Designing a small helical binder for DarP

How does a small protein hold on to a surface where oily and charged groups sit side by side? This site on the dual-action ribosomal maturation protein DarP, from Cellvibrionales, mixes aromatic rings with arginine, lysine and glutamate. Any side chain placed against it gives up some water and needs packing or a polar partner in return.

Target sequence: MTDSDIKNNTDNDNNEEDLVSKSQLKRDSHALQDMGSKLVEMPLGQLAKFNLPDNLKDAITEARRLKNREGKRRQLQYIGKLMRTADISFIEETLERMDHQSQTYRQHFMQLETLRDRLISQGNPVIEELMEKYPTADRQQLRNLQRQAARELELKKAPTASKKIFAYLRQLSE

Starting binder, 63 residues: SLREEIEDKFFDLMDDLFEEVKENAEEVGKEKGISVEEAEKEMKDPLYDFMWQFMIKLKEVFQ

In silico complex, binder last:
């Protein structure tokens, strides 16, 4: 549970002047807890990129260890509180860089999927396009795989050549 | 190599999952009151996240 300072009015003085109202403070605390939750769920190798202070690292390690749902929830709230004293700007920037890298990977994968589908459906024009884009590609192998993939699709067989095409395109694009 | 074999098998499985998404997107869209394109995106987004995380972890294992 977050500190009760948010709700109390004993001293209802400065809440209107800045970006921070009692409602806004609650939203900011929720955002910090969400950030902390992302860090807890992150693979350990990626977590190292955040240069977290020791108290926050220890709290995250404890959250990862906890098995019971209620204890983990309370630990996540504590992590959110610790986030207020961490370099939030750096953490947020690092999360954004990782998200950008993930989205770049998605777009690359989608482009390869589209190329595979076009190769199978269109044949030679796409093979020529692939030879121009990837000069090291084996034209005969592309043709053989394309013919097999089209045949497998027509006969409603397992799409083994389609999967080989995608693997080959991944290799070429590396 | 072992890394390449694992990657190939993983992407084979992901292809099967993406095909299931395509085959079911219209039904899911009707059930949720959204377009086929929106339904497909909602089902694909977590798969893309999973693929990215798997590739990161695999690279860490083979470094």
């Amino acid at each position: 549970m977050t500190d009760s300072d948010i709700k109390n009015n004993t001293d209802n003085d400065n809440n209107e002047e800045d970006l921070v109202s009692k409602s806004q403070l609650k939203r900011d605390s929720h955002a910090l807890q969400d950030m902390g939750s992302k860090l807890v769920e992150m693979p350990l190798g990626q977590l190292a990129k955040f240069n977290l202070p020791d108290n926050l690292k220890d709290a995250i390690t404890e959250a990862r260890r906890l098995k019971n749902r209620e204890g983990k929830r309370r630990q996540l709230q504590y992590i959110g509180k610790l986030m207020r004293t961490a370099d939030i700007s750096f953490i947020e920037e690092t999360l954004e860089r990782m998200d950008h890298q993930s989205q770049t990977y998605r777009q690359h994968f989608m482009q390869l999927e589209t190329l595979r589908d076009r190769l199978i459906s269109q044949g030679n024009p796409v093979i020529e396009e692939l030879m121009e884009k990837y000069p090291t590609a084996d034209r005969q192998q592309l043709r053989n795989l394309q013919r097999q993939a089209a045949r497998e699709l027509e006969l409603k067989k397992a799409p083994t050549a389609s999967k080989k095409i995608f693997a080959y395109l991944r290799q070429l694009s590396e | 190599s072992l890394r390449e074999e694992i990657e190939d098998k993983f992407f084979d499985l992901m292809d099967d999952l993406f095909e299931e998404v395509k085959e079911n997107a219209e039904e899911v869209g009707k059930e949720k009151g959204i377009s086929v394109e929106e339904a497909e995106k909602e089902m694909k987004d977590p798969l893309y996240d999973f693929m990215w995380q798997f590739m990161i972890k695999l690279k860490e294992v083979f470094q």

The binder's first helix initially meets target Phe109, Arg116, Lys163, Phe166 and Arg170. Its second runs past target Pro43, Gln46 and the stretch from Gln101 to Met110. Each design modifies the running best, initially this starting binder, and is compared with it. All structures and outcomes here are computed, and none has been checked by experiment.

1. Q: What happens when binder Trp52 goes to Tyr and Ile56 to Val? A: The pair is predicted to be neutral. Tyr52 covers the same target residues as the tryptophan, Gln101, Ser102 and Tyr105, and adds a hydrogen bond to Gln101. The shorter Val56 only grazes target Gln46, where isoleucine packs. The starting binder stays.

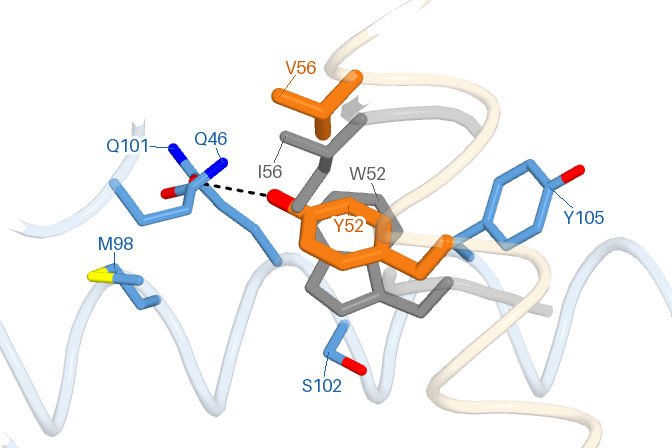
Trp52 to Tyr and Ile56 to Val near target Gln46, Gln101, Ser102 and Tyr105, with old side chains gray, new ones orange and target residues blue. In every panel, a dashed line is a polar contact in that particular model; the text counts only contacts that most of the models share.

2. Q: How does the binder respond to Asp16 to Asn with Phe18 to Lys? A: By the model, it is about as likely to bind. Asn16 loses the salt bridge to target Lys163, while Lys18 trades packing on target Phe109 for a salt bridge to Glu113. The second helix also gains contacts with target Ser102 and Arg106. Gains and losses may cancel, and neither substitution is kept.

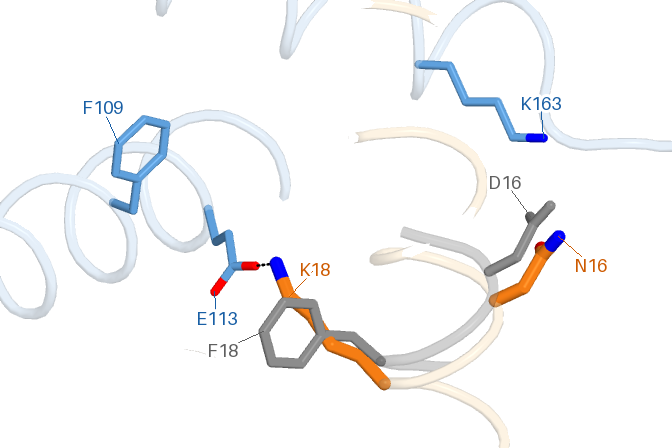
Phe18 to Lys and Asp16 to Asn, with target Phe109, Glu113 and Lys163.

3. Q: What about Asp8 to Gly and Glu60 to Asp in the binder? A: This design scores level with the running best, which stays. Gly8 gives up a salt bridge to target Arg170, suggesting that this pairing is dispensable. Position 60 only brushes the target near Gly45 with either acid.

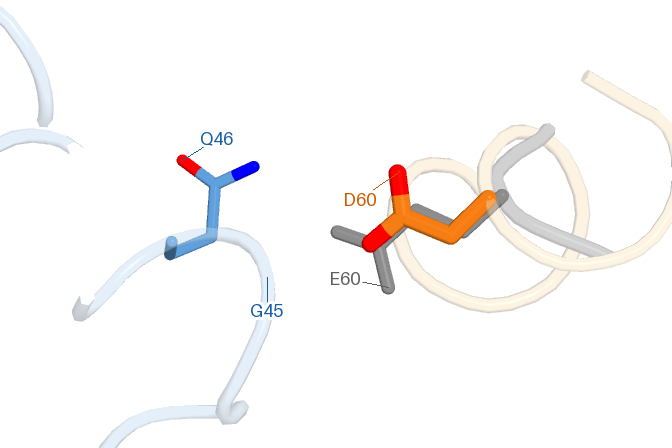
Glu60 to Asp beside target Gly45 and Gln46.

4. Q: What does binder Lys57 to Val do? A: The modelled interaction is essentially unchanged. Lysine lies against target Pro43 and valine makes no lasting contact, so that packing seems to be worth little. Lys57 remains.

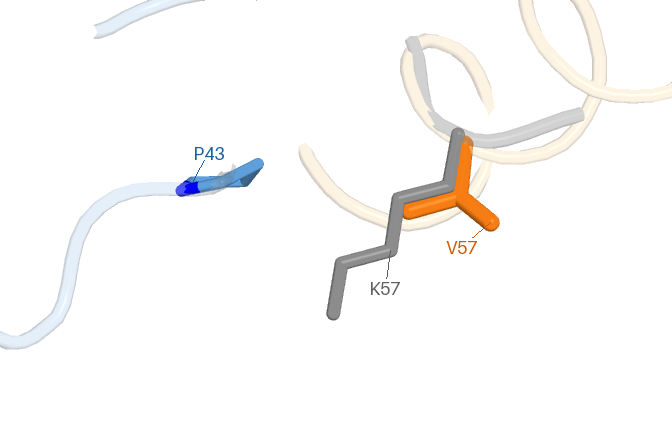
Lys57 to Val beside target Pro43.

5. Q: How do binder Gly29 to Ala, Met51 to Trp, Ile56 to Lys and Glu60 to Lys fare together? A: The design is expected to be a weaker binder and is dropped. Previously, Met51 packs on target Tyr105 and Phe109, and Ile56 on Gln46. Now the model cannot place the binder reliably. Crowding by tryptophan or the added positive charge could be responsible, but the four substitutions cannot be separated.

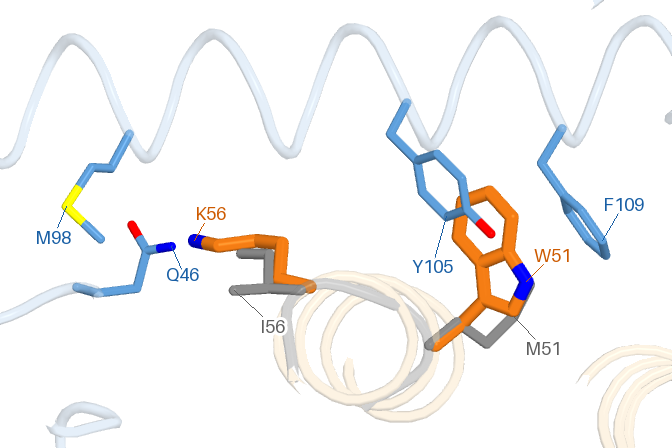
Met51 to Trp and Ile56 to Lys, laid onto the earlier pose, with target Gln46, Met98, Tyr105 and Phe109.

6. Q: And binder Asp12 to Thr, Asp16 to Asn, Asp45 to Ala and Glu60 to Leu? A: These are predicted to be deleterious and are discarded. Again no dependable pose emerges. Four acids disappear, including two that contact target Lys163, which may spoil the charge match with a basic surface. Asn16 is tolerated in design 2, so it is unlikely to be the sole cause.

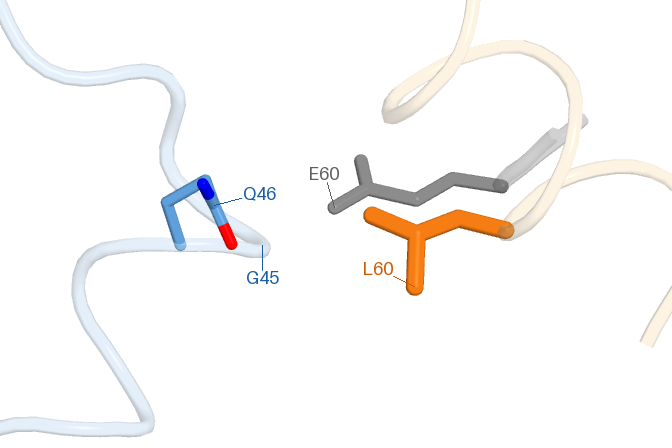
Glu60 to Leu near target Gly45 and Gln46.

7. Q: What follows from binder Asp15 to Leu? A: The modelled interaction gets much stronger, and this becomes the running best. Aspartate forms a salt bridge with target Arg116, whereas leucine packs on Phe166 and Lys163. Binder Phe18 also gains contact with target Glu113. An aromatic ring and a lysine's hydrocarbon stem probably suit leucine better than a carboxylate, which is costly to strip of water.

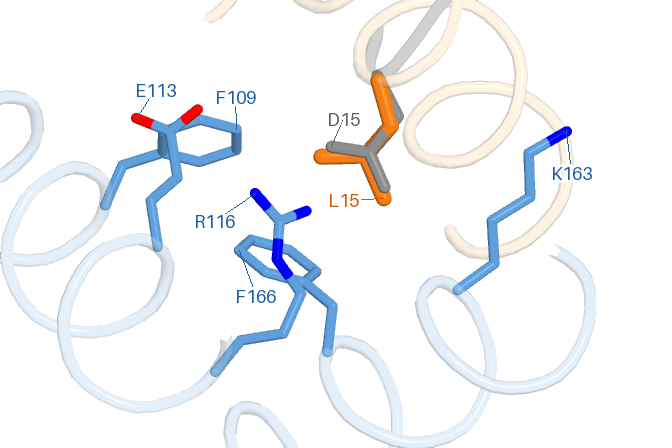
Asp15 to Leu among target Phe109, Glu113, Arg116, Lys163 and Phe166.

8. Q: What comes of binder Glu7 to Leu with Glu19 to Trp? A: The design is more likely to bind, by the model, and both substitutions carry forward. Leu7 gives up the salt bridge to target Arg170 but also removes a negative charge near target Glu174. Trp19 reaches target Pro159, where glutamate has no stable contact. Aromatic rings often pack well on proline, though either substitution could account for the gain.

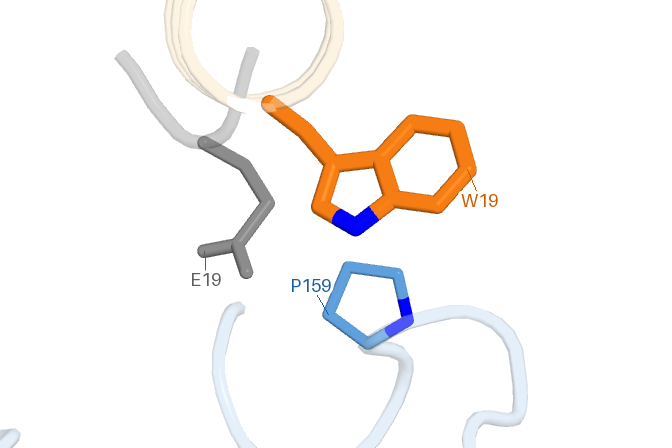
Glu19 to Trp beside target Pro159.

9. Q: What is the effect of binder Leu15 to Asp with Val28 to Ile? A: The design scores far below the running best and is set aside. Asp15 still touches target Lys163 but loses Phe166. Position 28 makes no sustained target contact with either residue, so the return of aspartate is the likelier cause.

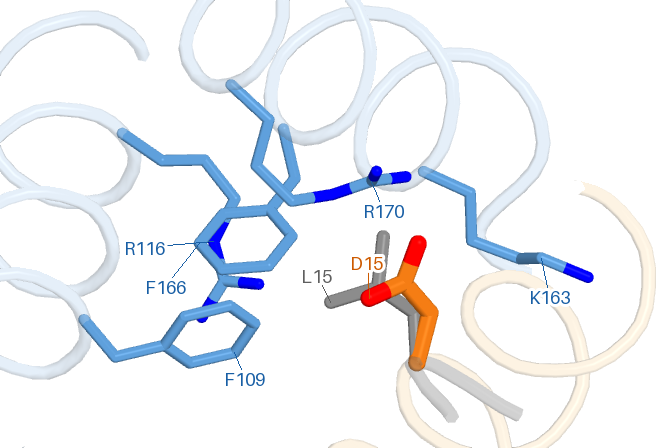
Leu15 to Asp among target Phe109, Arg116, Lys163, Phe166 and Arg170.

10. Q: What if binder Leu15 to Asp comes with Met55 to Gln? A: This is expected to be a much weaker binder, so Leu15 and Met55 stay. Asp15 pairs with target Arg116 and touches Phe166, while Gln55 packs on target Tyr105 as methionine does. Elsewhere, binder Phe18 loses target Phe109 and binder Met51 loses Tyr105. Together with designs 7 and 9, this suggests that aspartate is costly here even with a salt bridge.

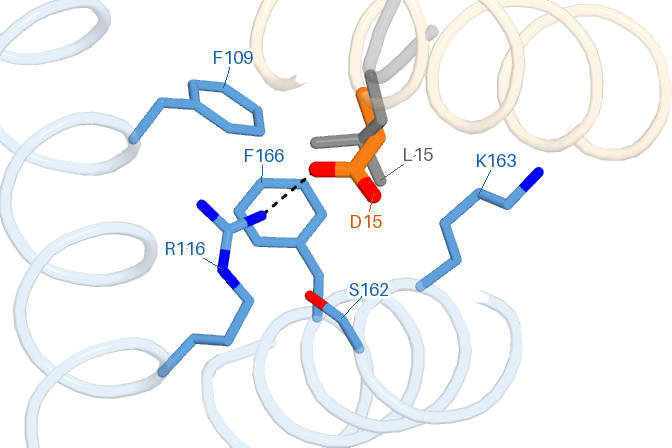
Leu15 to Asp with target Phe109, Arg116, Ser162, Lys163 and Phe166.

11. Q: How does binder Leu15 to Tyr compare? A: The modelled interaction gets weaker, and leucine stays. Tyrosine keeps target Lys163 and Phe166, reaches Arg116, Pro159 and Ser162, and hydrogen bonds to the serine. These extra contacts do not explain the decline, although the ring may be too bulky to sit comfortably.

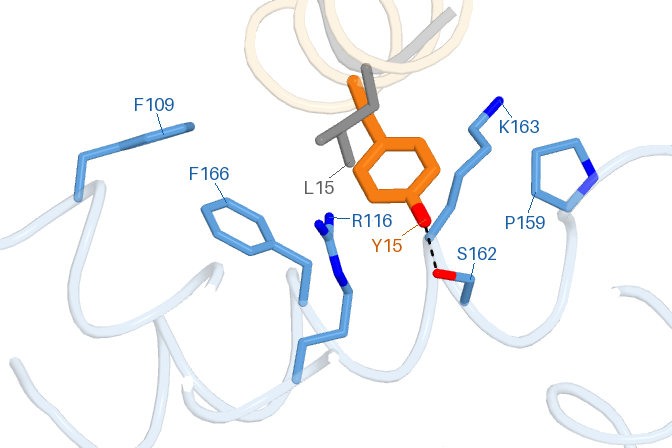
Leu15 to Tyr among target Phe109, Arg116, Pro159, Ser162, Lys163 and Phe166.

12. Q: What happens with binder Phe18 to Ile? A: The substitution is predicted to be deleterious and is not kept. Both side chains pack on target Phe109, but binder Trp19 now loses target Pro159. Isoleucine branches close to the backbone, which may disturb how this part of the helix sits.

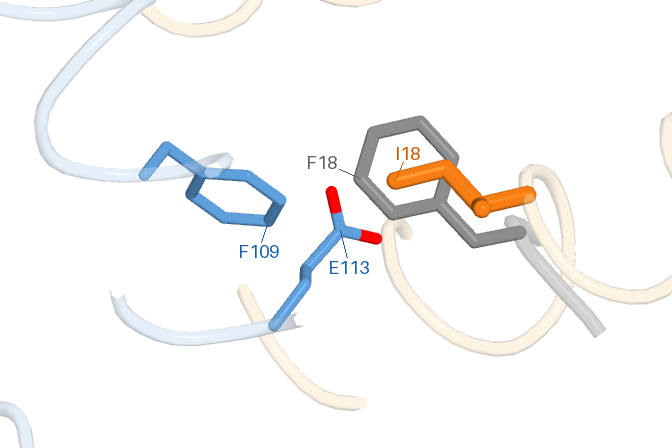
Phe18 to Ile beside target Phe109 and Glu113.

13. Q: Where do binder Phe11 to Leu and Gln53 to Asn lead? A: The design scores above the running best and replaces it. Leu11 keeps target Arg170 but loses Phe109, and Asn53 loses a faint touch on target Pro43. Meanwhile, binder Asp16 packs on target Lys163 and binder Lys44 forms a salt bridge with target Glu113. Smaller side chains may let the helices settle differently, but neither substitution is tested alone.

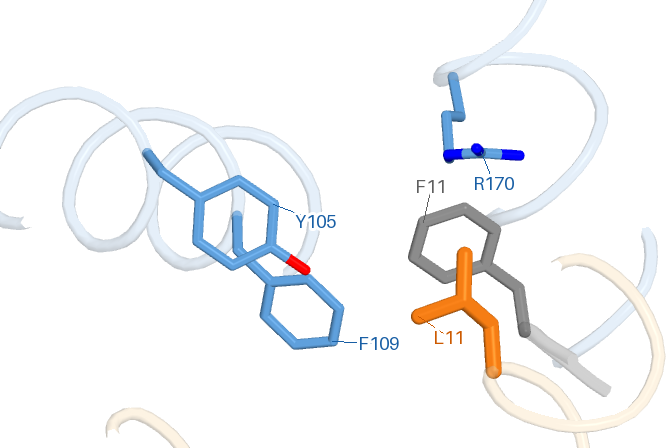
Phe11 to Leu near target Tyr105, Phe109 and Arg170.

14. Q: What do binder Leu7 to Glu, Met51 to Ser, Trp52 to Phe and Lys57 to Glu do together? A: The result is expected to be a stronger binder and becomes the running best. Glu7 restores the salt bridge to target Arg170. Ser51 gives up target Phe109 but hydrogen bonds to Tyr105, and Phe52 keeps the tryptophan's contacts. Glu57, where lysine has no lasting contact by now, packs on target Pro43 and Gly45 and hydrogen bonds to the backbone of Gly45 and Gln46. Exposed backbone NH groups near a helix's start are natural partners for a carboxylate. Binder Leu11 also moves from Arg170 onto target Phe109 and Phe166. The credit belongs to the set.

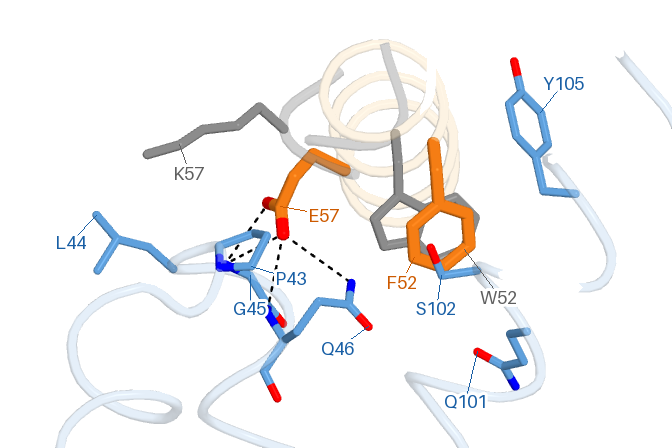
Trp52 to Phe and Lys57 to Glu, with target Pro43 through Gln46, Gln101, Ser102 and Tyr105.

15. Q: What about Leu11 to Phe and Leu15 to Phe in the binder? A: By the model, this design is less likely to bind, and both leucines stay. Each ring touches more target residues, with Phe11 adding Tyr105 and Arg170, and Phe15 adding Arg116, Pro159 and Ser162. However, the pose shifts, and binder Asp45 and Ser51 lose their hydrogen bonds to target Arg106 and Tyr105. The combined bulk may unseat the second helix.

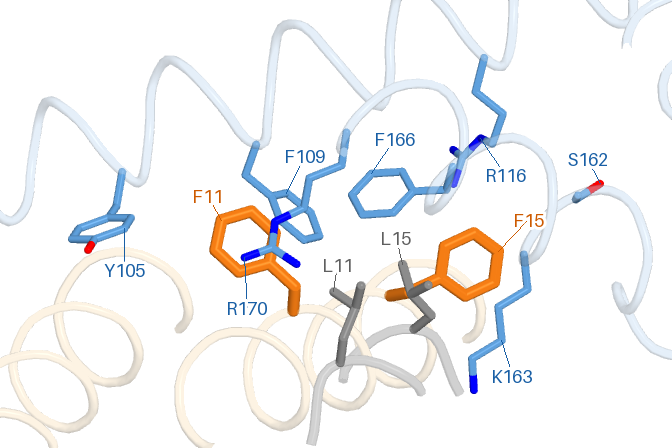
Leu11 to Phe and Leu15 to Phe, with target Tyr105, Phe109, Arg116, Lys163, Phe166 and Arg170.

16. Q: What does binder Leu11 to Asp do? A: The modelled interaction gets far weaker, so the substitution is dropped. Leucine packs on target Phe109, Phe166 and Ala167. Aspartate leaves all three and pairs with target Arg170, while binder Glu7 loses its own bridge to that arginine. The design appears to sacrifice hydrophobic packing just to move a salt bridge.

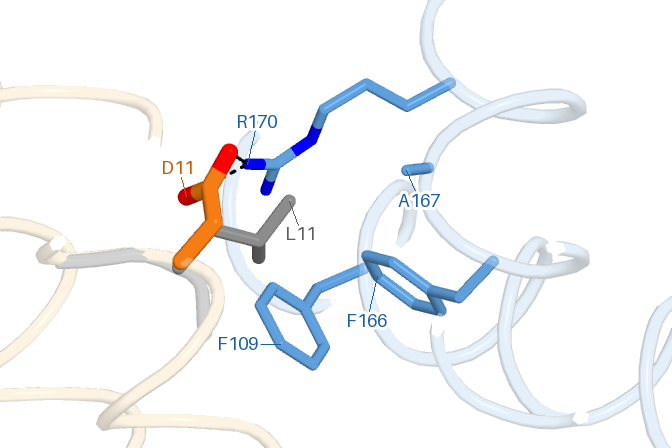
Leu11 to Asp among target Phe109, Phe166, Ala167 and Arg170.

17. Q: How does binder Phe18 to Met fare? A: It is predicted to be neutral, and Phe18 remains. Methionine also packs on target Phe109, so a ring seems unnecessary. Like the lysine tolerated in design 2, and unlike isoleucine, it is long and unbranched near the backbone.

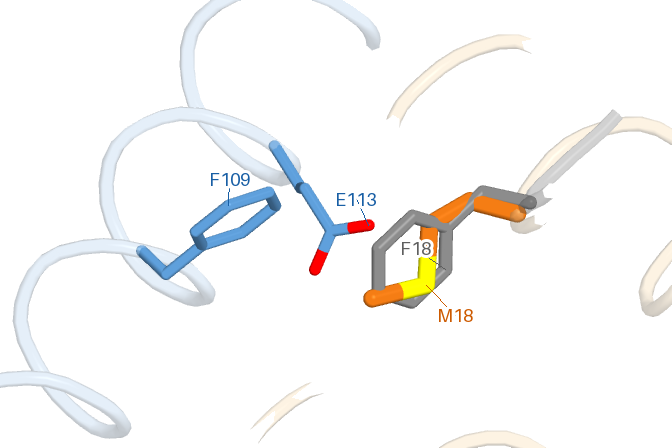
Phe18 to Met beside target Phe109 and Glu113.

18. Q: What follows from binder Leu15 to Gln with Asp16 to Gly? A: The design scores about the same as the running best, which stays. Gln15 preserves the packing on target Lys163 and Phe166 and adds a hydrogen bond to Arg116, while Gly16 loses the salt bridge to Lys163. Position 15 therefore seems to accept a polar side chain that is uncharged and close to leucine in size.

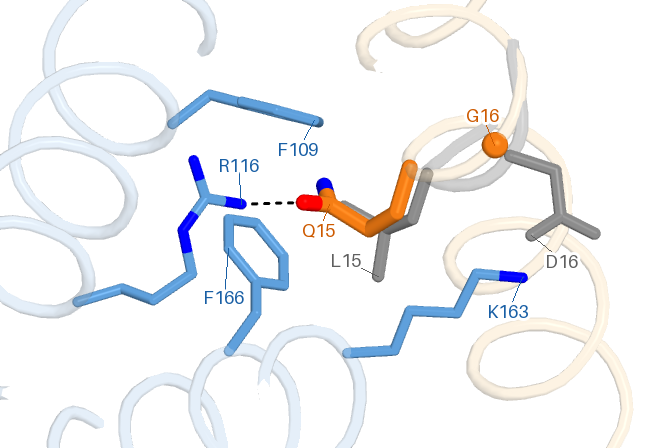
Leu15 to Gln and Asp16 to Gly, with target Phe109, Arg116, Lys163 and Phe166.

19. Q: What is the effect of binder Lys44 to Ile? A: The model makes this design less likely to bind, and it is not kept. Isoleucine loses the salt bridge to target Glu113 and finds no replacement contact. Binder Leu11 also loses target Phe166. Both contacts vanish in design 18 without a net penalty, so they may be only part of the explanation.

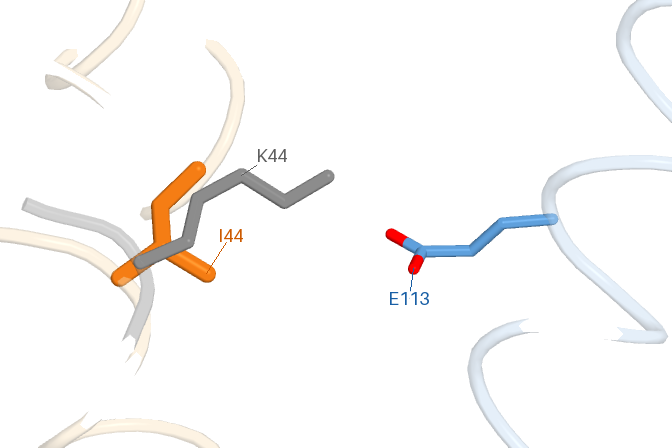
Lys44 to Ile near target Glu113.

Design 14 is the best overall. It has a confidently modelled interface and is expected to be a much stronger binder than the start. It carries Phe11 to Leu, Asp15 to Leu, Glu19 to Trp, Met51 to Ser, Trp52 to Phe, Gln53 to Asn and Lys57 to Glu.

Final sequence: SLREEIEDKFLDLMLDLFWEVKENAEEVGKEKGISVEEAEKEMKDPLYDFSFNFMIELKEVFQ

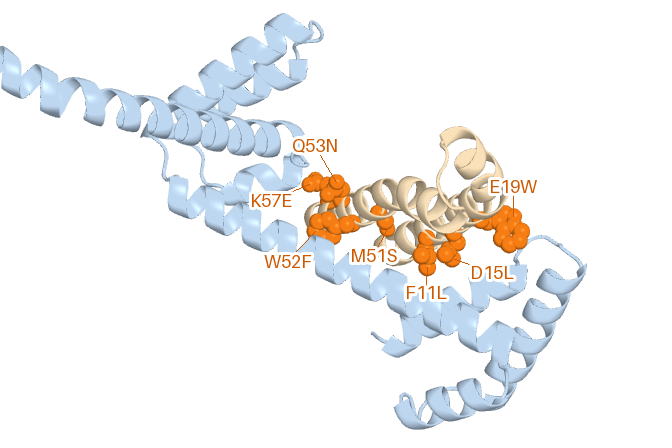
The final complex, with the target pale blue, the binder pale orange and side chains that differ from the start as orange spheres.

What does this target want? The predictions favor medium-sized, uncharged side chains at binder positions 11 and 15, against target Phe109, Phe166 and the stem of Lys163. Leucine suits both, and glutamine appears tolerable at 15. Position 18 takes phenylalanine or methionine against Phe109. The best design also sets Trp19 on target Pro159, Tyr48 across target Arg106, Phe109 and Met110, and Ser51 and Phe52 on target Tyr105, though none of these is tested alone.

Around this core, the predictions favor keeping binder Lys44 opposite target Glu113. The best design also uses acids at binder position 7 for target Arg170, at 12 and 16 for Lys163, at 45 and 49 for Arg106, and at 57 for the backbone of Gly45 and Gln46, although some individual salt bridges seem dispensable. The predictions argue against aspartate at 11 or 15, tyrosine at 15, phenylalanine at both positions together, isoleucine at 18 or 44, and, more tentatively, removing several acids at once.